# Refining a minibinder against a PaaI family thioesterase

The target is a PaaI family thioesterase from Actinomycetota.

Target sequence: MAEERAGERAGESVVSAEEINRFLEAEFPGSSSGCEAVGDGWAIAIARTDRMQLRPGGIVSGPTVFAVCDAALYYACFTRVGIEPMTLTSELSIRFLRPARGAELRARADLHQVGRRAIIGSIVAWTDDPSRPVAVAQGTYMRPTV

Starting minibinder sequence: MFSHEKEINGELSGFYFNDDGSVRLPFGDATLEERREFLEEAREEVENPDALEFIEFFLRMKVFR

Computed backbone of the complex, before any changes:
């Protein structure tokens, strides 16, 4: 049976979730999101809600949901181009569907186009039930010129 | 409900907080410092507390990484 090792790619991704998480720990200390899973052109970001400042009723704030979606798209970019810290959000649009309650907030990003500079994807976020998303988003990341 | 726009590097950057609660954030090729300056300007103009919550959060996150 094949042994799972830290740093190995999941599926056809050029980086592993563990590589992404080591990068996040080293370069962005205090990040509220981590990478749970990756594949070829997709990633899942996760954030624990018990480490957040929640709104009344235990609801994850809109800005936090936005940030987890953006993180998922960031990680998804790495599955195709490797870890490029200066690949930056060019545009992100989000619609909030339901209040976000639960122990964990997840977002899955799927890439739809990987150009020389622009990477375009969509994101779905959920808490306890992936069939009842709390938000959907779309966006573009731009790779650095160098 | 609230919008702020600025031309950066010949392109229009913006922050849009719509009446339906949707948010759009088109930064284009703006650098992280240009994004921070943009958001600080938007903070000075905003009166909507929900839009302010987004702006303040984005500033703490150093404009999305």
């Amino acid at each position: 049976m094949a042994e799972e090792r830290a740093g190995e790619r999941a599926g056809e991704s050029v980086v592993s979730a563990e590589e992404i998480n080591r990068f996040l720990e080293a370069e962005f200390p205090g990040s509220s999101s981590g990478c749970e899973a990756v594949g070829d052109g997709w990633a899942i970001a996760i954030a624990r809600t018990d480490r957040m400042q929640l709104r009344p009723g235990g609801i994850v704030s809109g800005p936090t949901v936005f940030a987890v979606c953006d993180a998922a798209l960031y990680y998804a970019c790495f599955t195709r181009v490797g870890i490029e810290p200066m690949t930056l959000t060019s545009e992100l649009s989000i619609r909030f569907l339901r209040p976000a309650r639960g122990a964990e907030l997840r977002a899955r990003a799927d890439l739809h186009q990987v150009g020389r500079r622009a990477i375009i994807g969509s994101i779905v976020a959920w808490t306890d039930d992936p069939s009842r998303p709390v938000a959907v988003a779309q966006g573009t990341y731009m790779r650095p010129t160098v | 409900m609230f919008s702020h726009e600025k031309e950066i590097n010949g392109e229009l950057s913006g922050f849009y907080f719509n009446d339906d609660g949707s948010v759009r954030l088109p930064f284009g090729d703006a650098t992280l410092e240009e994004r921070r300056e943009f958001l600080e300007e938007a903070r000075e103009e905003v009166e909507n507390p929900d839009a302010l919550e987004f702006i303040e959060f984005f500033l703490r996150m150093k404009v999305f990484r």

All structures here are computed, and each change in binding reflects a model's assessment of the predicted interface, not a measurement.

## Step 1: K62R

The binder's Lys62 lies in a loop and has no lasting contact with the target. Replacing it with arginine is predicted to be neutral. Arg62 keeps the positive charge and also finds no steady partner, so the starting design remains the running best.

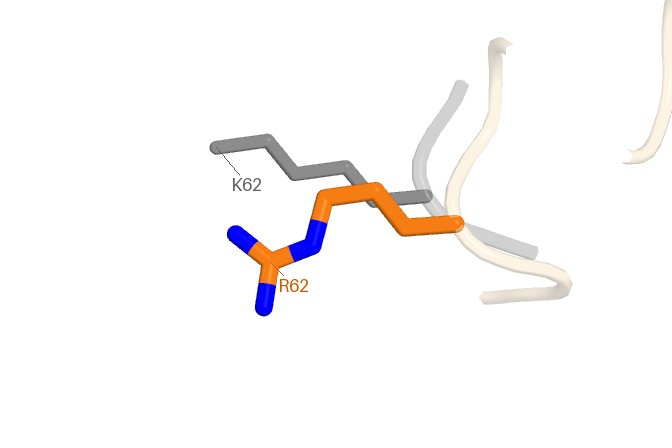
K62R, with the old side chain gray and the new one orange; target residues, blue in these close-ups, are too distant to appear here. In every panel, a dashed line is a polar contact in that particular model; the description keeps to bonds found in a majority of the models.

## Step 2: F54D

Phe54, on the binder's second helix, nestles against the target's Gly62, Pro63, Phe66 and Phe96. With aspartate here, predicted binding is far weaker, and the model cannot place the binder with confidence. A short, charged side chain probably suits this nonpolar patch poorly.

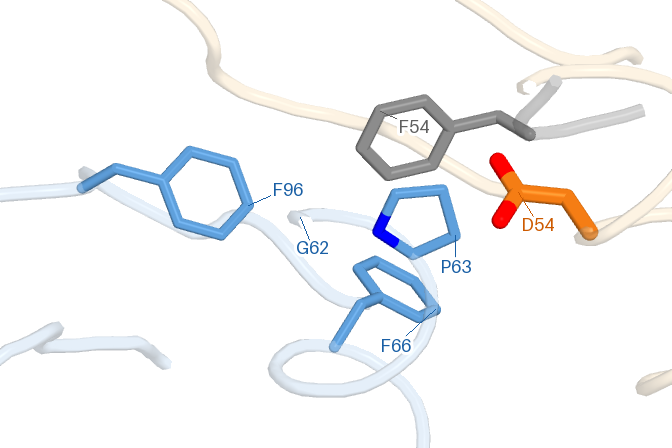
F54D beside the target's Gly62, Pro63, Phe66 and Phe96.

## Step 3: F27L/F54D/K62R

The previous replacements are combined with one at the binder's Phe27, a loop residue whose backbone hydrogen-bonds to the target's Ser90. The variant ranks far worse and has no reliable placement. F54D alone does the same, so little can be learned about F27L.

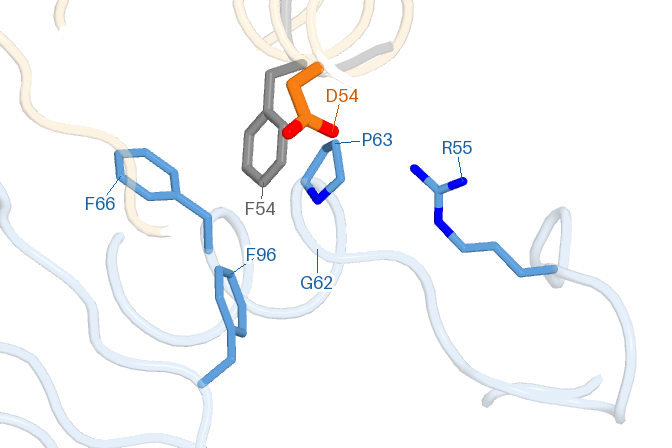
F54D in the triple variant, with the target's Arg55, Gly62, Pro63, Phe66 and Phe96.

## Step 4: F54M

Methionine, flexible and nonpolar, takes the place of the binder's Phe54 against the target's Gly62, Pro63, Phe66 and Phe96. Predicted affinity decreases sharply, and the binding mode becomes uncertain. Hydrophobicity alone seems insufficient: the patch may need a flat, rigid ring.

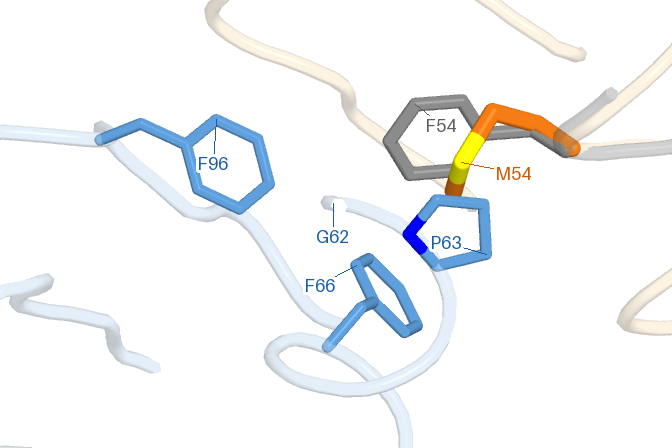
F54M laid onto the earlier design's pose, with the target's Gly62, Pro63, Phe66 and Phe96.

## Step 5: S22V

Ser22, on the binder's third strand, rests against the target's Arg95. Valine makes the design much less likely to bind, by the model, which finds no convincing arrangement. Its branched, nonpolar side chain may fit badly beside the arginine, though no new contacts are available to confirm this.

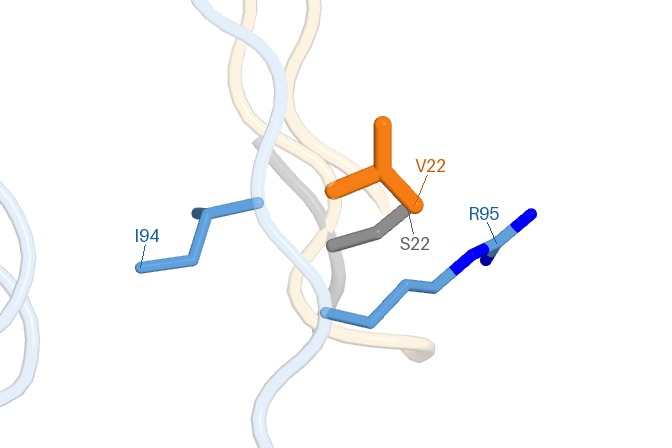
S22V near the target's Ile94 and Arg95.

## Step 6: F58L

Phe58, on the binder's second helix, lies against the target's Phe66. The leucine variant ranks worse and is not docked confidently. A smaller, nonaromatic side chain may cover Phe66 less well. The starting design is still the running best.

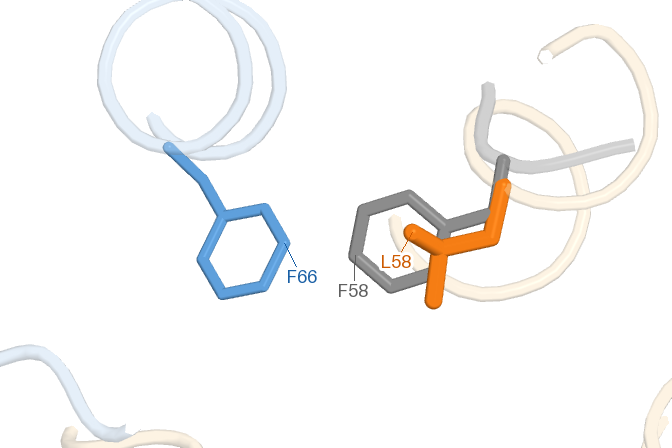
F58L beside the target's Phe66.

## Step 7: F27L

This replacement now comes alone, at the binder position whose backbone pairs with the target's Ser90. Predicted affinity increases, and the variant becomes the running best.

Leu27 keeps the backbone bond, and the neighboring Gly28 gains a further hydrogen bond to Ser90, while the binder's Arg24 loses its packing and salt bridge with the target's Glu91. Leucine may let the loop settle better against the target's strand, but these mixed changes do not fully explain the gain.

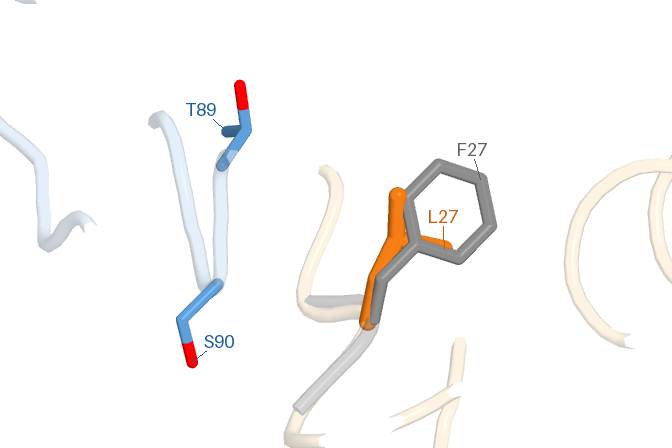
F27L with the target's Thr89 and Ser90.

## Step 8: P26I/K62R/V63L

In the running best, the binder's Pro26 sits on its third strand against the target's Glu91. In the binder's final loop, Lys62 now leans on the target's Phe28, and Val63 grazes Phe28, Asp70 and Tyr141. Predicted binding is far stronger with the three replacements, and they join F27L in the running best.

Ile26 only brushes the target's Ser90 and Glu91, Arg62 stays on Phe28, and Leu63 lightly meets Asp70, Thr89 and Tyr141. The binder's Arg24 recovers its packing and salt bridge with Glu91 and adds a hydrogen bond to the target's Ser93. Isoleucine favors strands more than proline does, which could help position Arg24, but no single replacement can be credited.

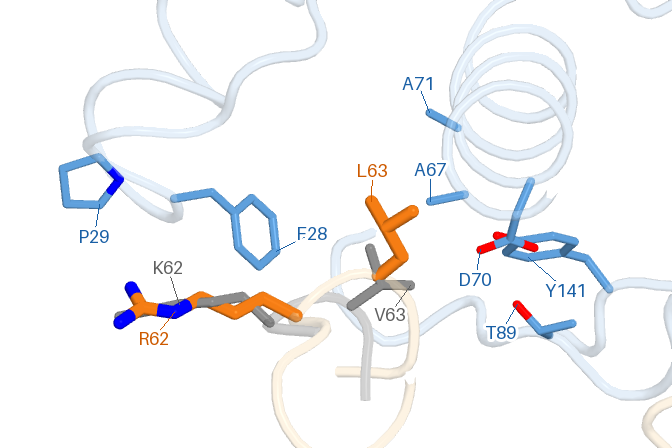
K62R and V63L among the target's Phe28, Pro29, Ala67, Asp70, Ala71, Thr89 and Tyr141.

## Step 9: F54D

Aspartate returns in the new background, where the binder's Phe54 contacts the target's Gly62, Pro63 and Phe96. The replacement is predicted to be deleterious and is dropped. This time the model does place the binder, but Asp54 reaches only Pro63. The binder's Phe58 also comes to rest on Pro63, apparently without making up for the missing ring.

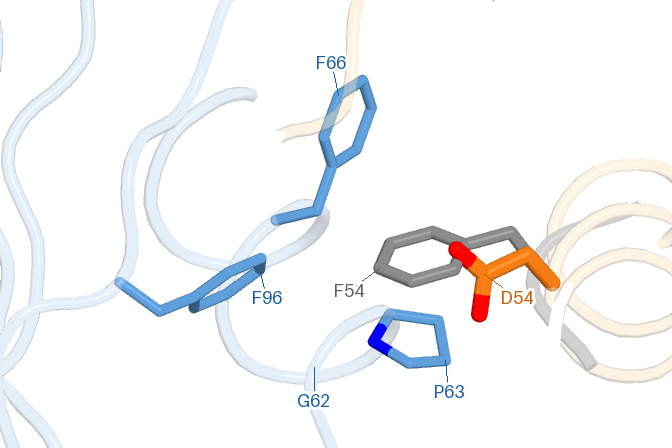
F54D in the new background, with the target's Gly62, Pro63, Phe66 and Phe96.

## Step 10: R43K/F54D/F57T

The binder's Arg43, on its first helix, has no steady target partner. On the second helix, Phe54 covers the target's Gly62, Pro63 and Phe96, while Phe57 covers Pro63, Thr64 and Ala67. The variant ranks far worse.

Lys43 stays out of contact, Asp54 and Thr57 touch only Pro63, and the binder's Ser22 leaves the target's Arg95. The drop exceeds that of F54D alone, plausibly because another ring is lost, although F57T is not separated from R43K.

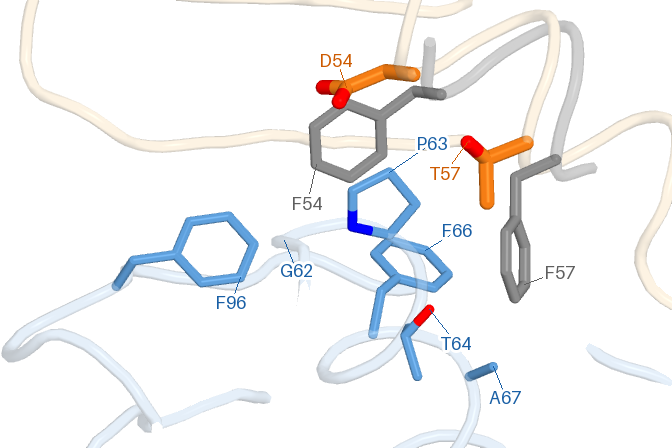
F54D and F57T with the target's Gly62, Pro63, Thr64, Phe66, Ala67 and Phe96.

## Step 11: D29S/R35S/F57V

The binder's loop residue Asp29 forms a salt bridge with the target's Arg117. Arg35, on the first helix, lies against the target's Leu88 and hydrogen-bonds to the backbone of Thr89, while Phe57 spans Pro63, Thr64 and Ala67. Together, the replacements make the design less likely to bind, by the model.

Neither serine holds a contact, and Val57 retains only Pro63. The binder's Val23 and Leu25 also leave the target's Phe66, though Phe54 gains it. The shorter side chains probably lack reach, but their separate effects are unknown.

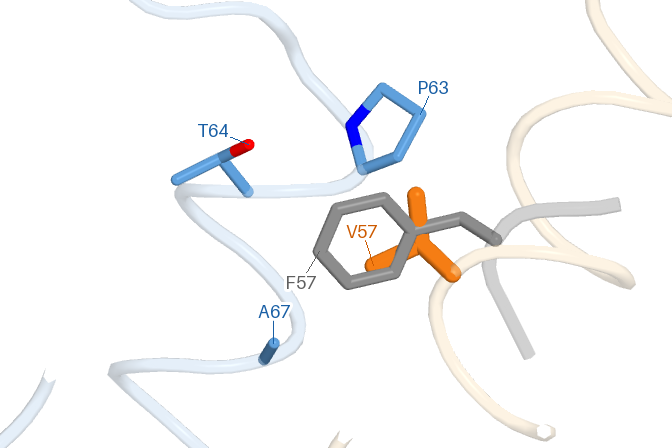
F57V beside the target's Pro63, Thr64 and Ala67.

## Step 12: F64Y

Phe64, in the binder's final loop, has no stable target contact in the running best. With tyrosine, predicted affinity is essentially unchanged, and the replacement is not kept. Tyr64 meets the target's Phe28 and Tyr74, while the binder's Met61 loses the target's Ala67. Gains and losses may cancel.

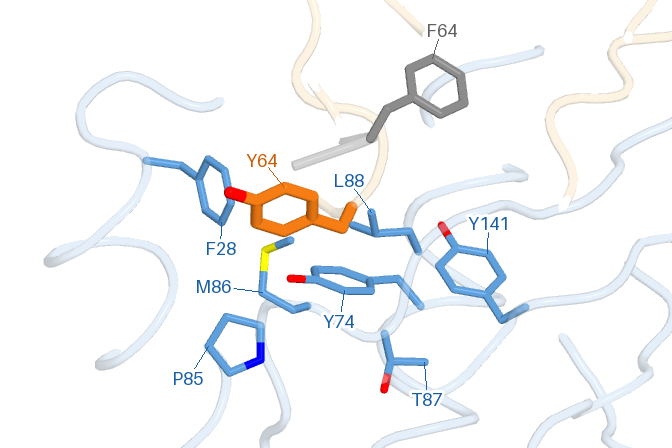
F64Y with the target's Phe28, Tyr74, Pro85, Met86, Thr87, Leu88 and Tyr141.

## Step 13: E7I

Glu7, on the binder's first strand, does not engage the target. The isoleucine variant ranks about the same and is set aside. Ile7 makes no steady contact either, which likely explains why removing the charge matters so little.

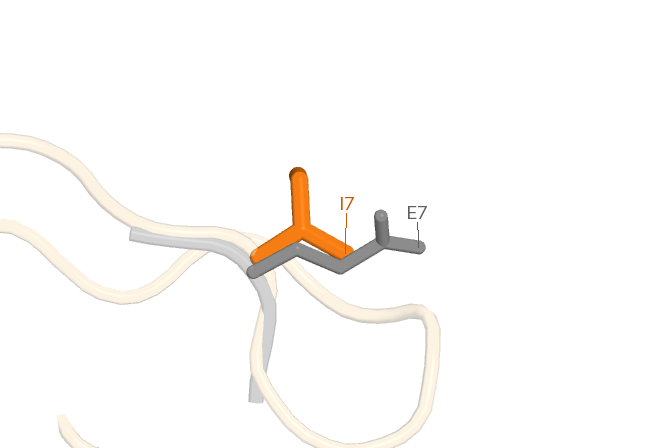
E7I, with no target residue near enough to be drawn.

## Step 14: S3K

Ser3 also sits on the binder's first strand, clear of the target. Lysine is predicted to be neutral, leaving the running best unchanged. Lys3 finds no partner, and new contacts elsewhere, from the binder's Phe54 to the target's Phe66 and from Arg65 to Phe28, bring no evident benefit.

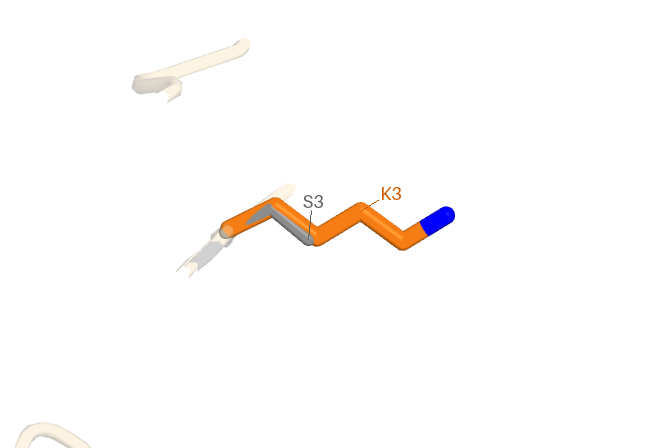
S3K, with no target residue within drawing range.

## Step 15: D29N

The binder's Asp29, paired with the target's Arg117, becomes its uncharged counterpart. Predicted binding holds about level, and the running best keeps aspartate. Asn29 gives up the salt bridge and only skims the target's Met142. The bridge therefore seems dispensable, and its loss alone is unlikely to explain step 11.

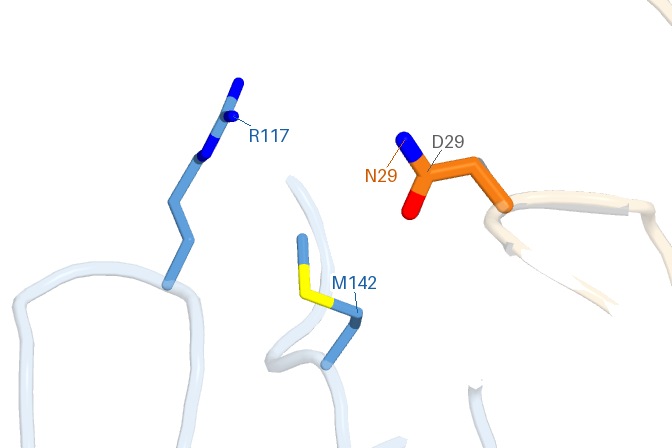
D29N with the target's Arg117 and Met142.

## Step 16: E53P

Glu53, on the binder's second helix, forms a salt bridge with the target's Arg55 and rests on Pro63. Predicted affinity decreases with proline. Pro53 loses the bridge and scarcely reaches Pro63, and the binder's Phe57 slips off the target's Thr64. Either the lost charge or proline's tendency to distort helices could be responsible.

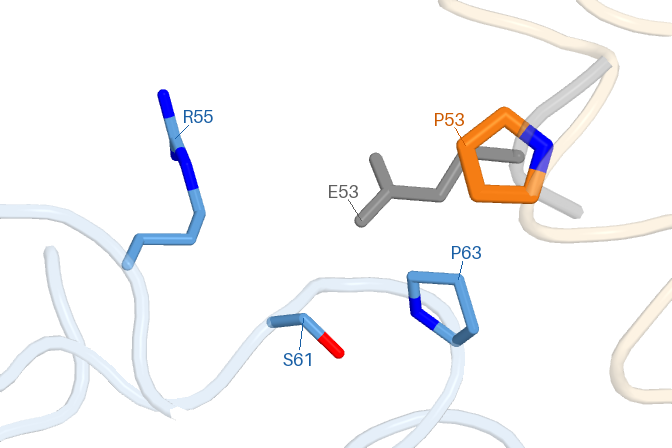
E53P with the target's Arg55, Ser61 and Pro63.

## Step 17: V23L/F57Y/F58Q

The binder's strand residue Val23 touches the target's Phe66 and pairs with the backbone of Ile94. On the second helix, Phe57 covers the target's Pro63, Thr64 and Ala67, and Phe58 meets Phe66. Predicted binding is much weaker, so none of the replacements is kept.

Leu23 preserves valine's contacts, but Tyr57 loses Pro63, and Gln58 only brushes Phe66 and Asp70. The binder's Phe54 shifts from the target's Gly62 and Phe96 to Phe66. New polar contacts with the target's Arg55 and Ser61 evidently do not compensate. Disturbed aromatic packing is a likely cause, consistent with F58L, though no replacement is isolated here.

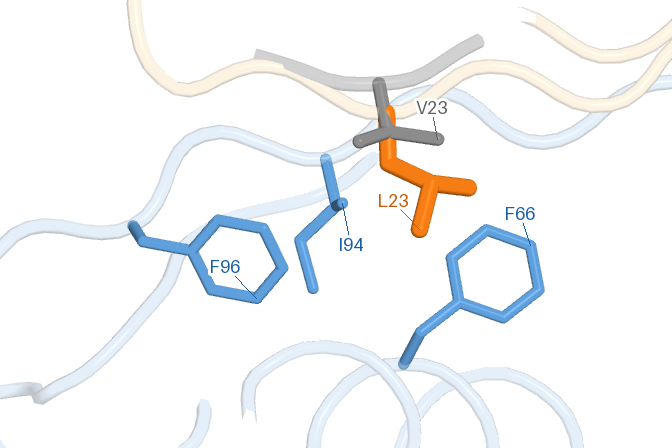
V23L with the target's Phe66, Ile94 and Phe96.

## The resulting design

The best design overall comes from step 8 and carries P26I/F27L/K62R/V63L. It ranks far better than the start, with a confidently predicted interface.

Final sequence: MFSHEKEINGELSGFYFNDDGSVRLILGDATLEERREFLEEAREEVENPDALEFIEFFLRMRLFR

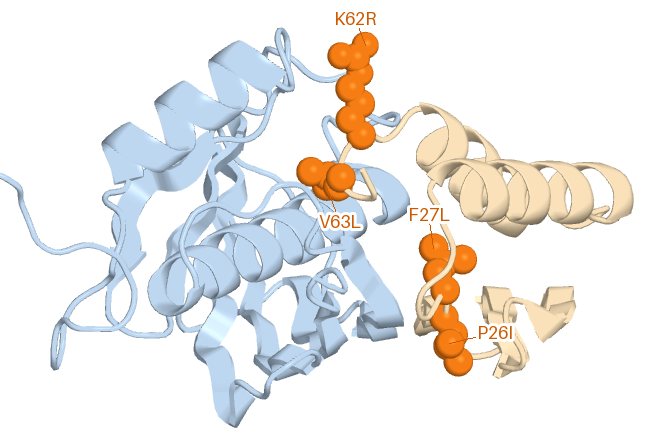
The final complex, with the target pale blue, the binder pale orange and the side chains that differ from the start as orange spheres.

## What this target wants from a binder

The predictions favor a binder that pairs with the target's strand: the backbone of Val23 with the target's Ile94, Leu25 with Leu92, and Leu27 and Gly28 with Ser90. Along this stretch of the binder, they prefer small, polar serine to valine at 22, and leucine to phenylalanine at 27. The best design also has Arg24 engaging the target's Glu91 and Ser93, and Ile26, Arg62 and Leu63, which are supported only as a group.

They also favor aromatic side chains against the target's nonpolar patch around Pro63, Phe66 and Phe96. The evidence is strongest for the binder's Phe54, clear for Phe58, and indirect for Phe57. Glu53 is worth keeping beside the target's Arg55, as perhaps is Arg35 beside Leu88 and Thr89.

The binder's positions 3, 7, 29 and 64 tolerate the individual replacements described for them, except that serine at 29 is never assessed alone. What the predictions discourage is proline at 53, valine at 22, and smaller or charged side chains in place of the second helix's interface rings.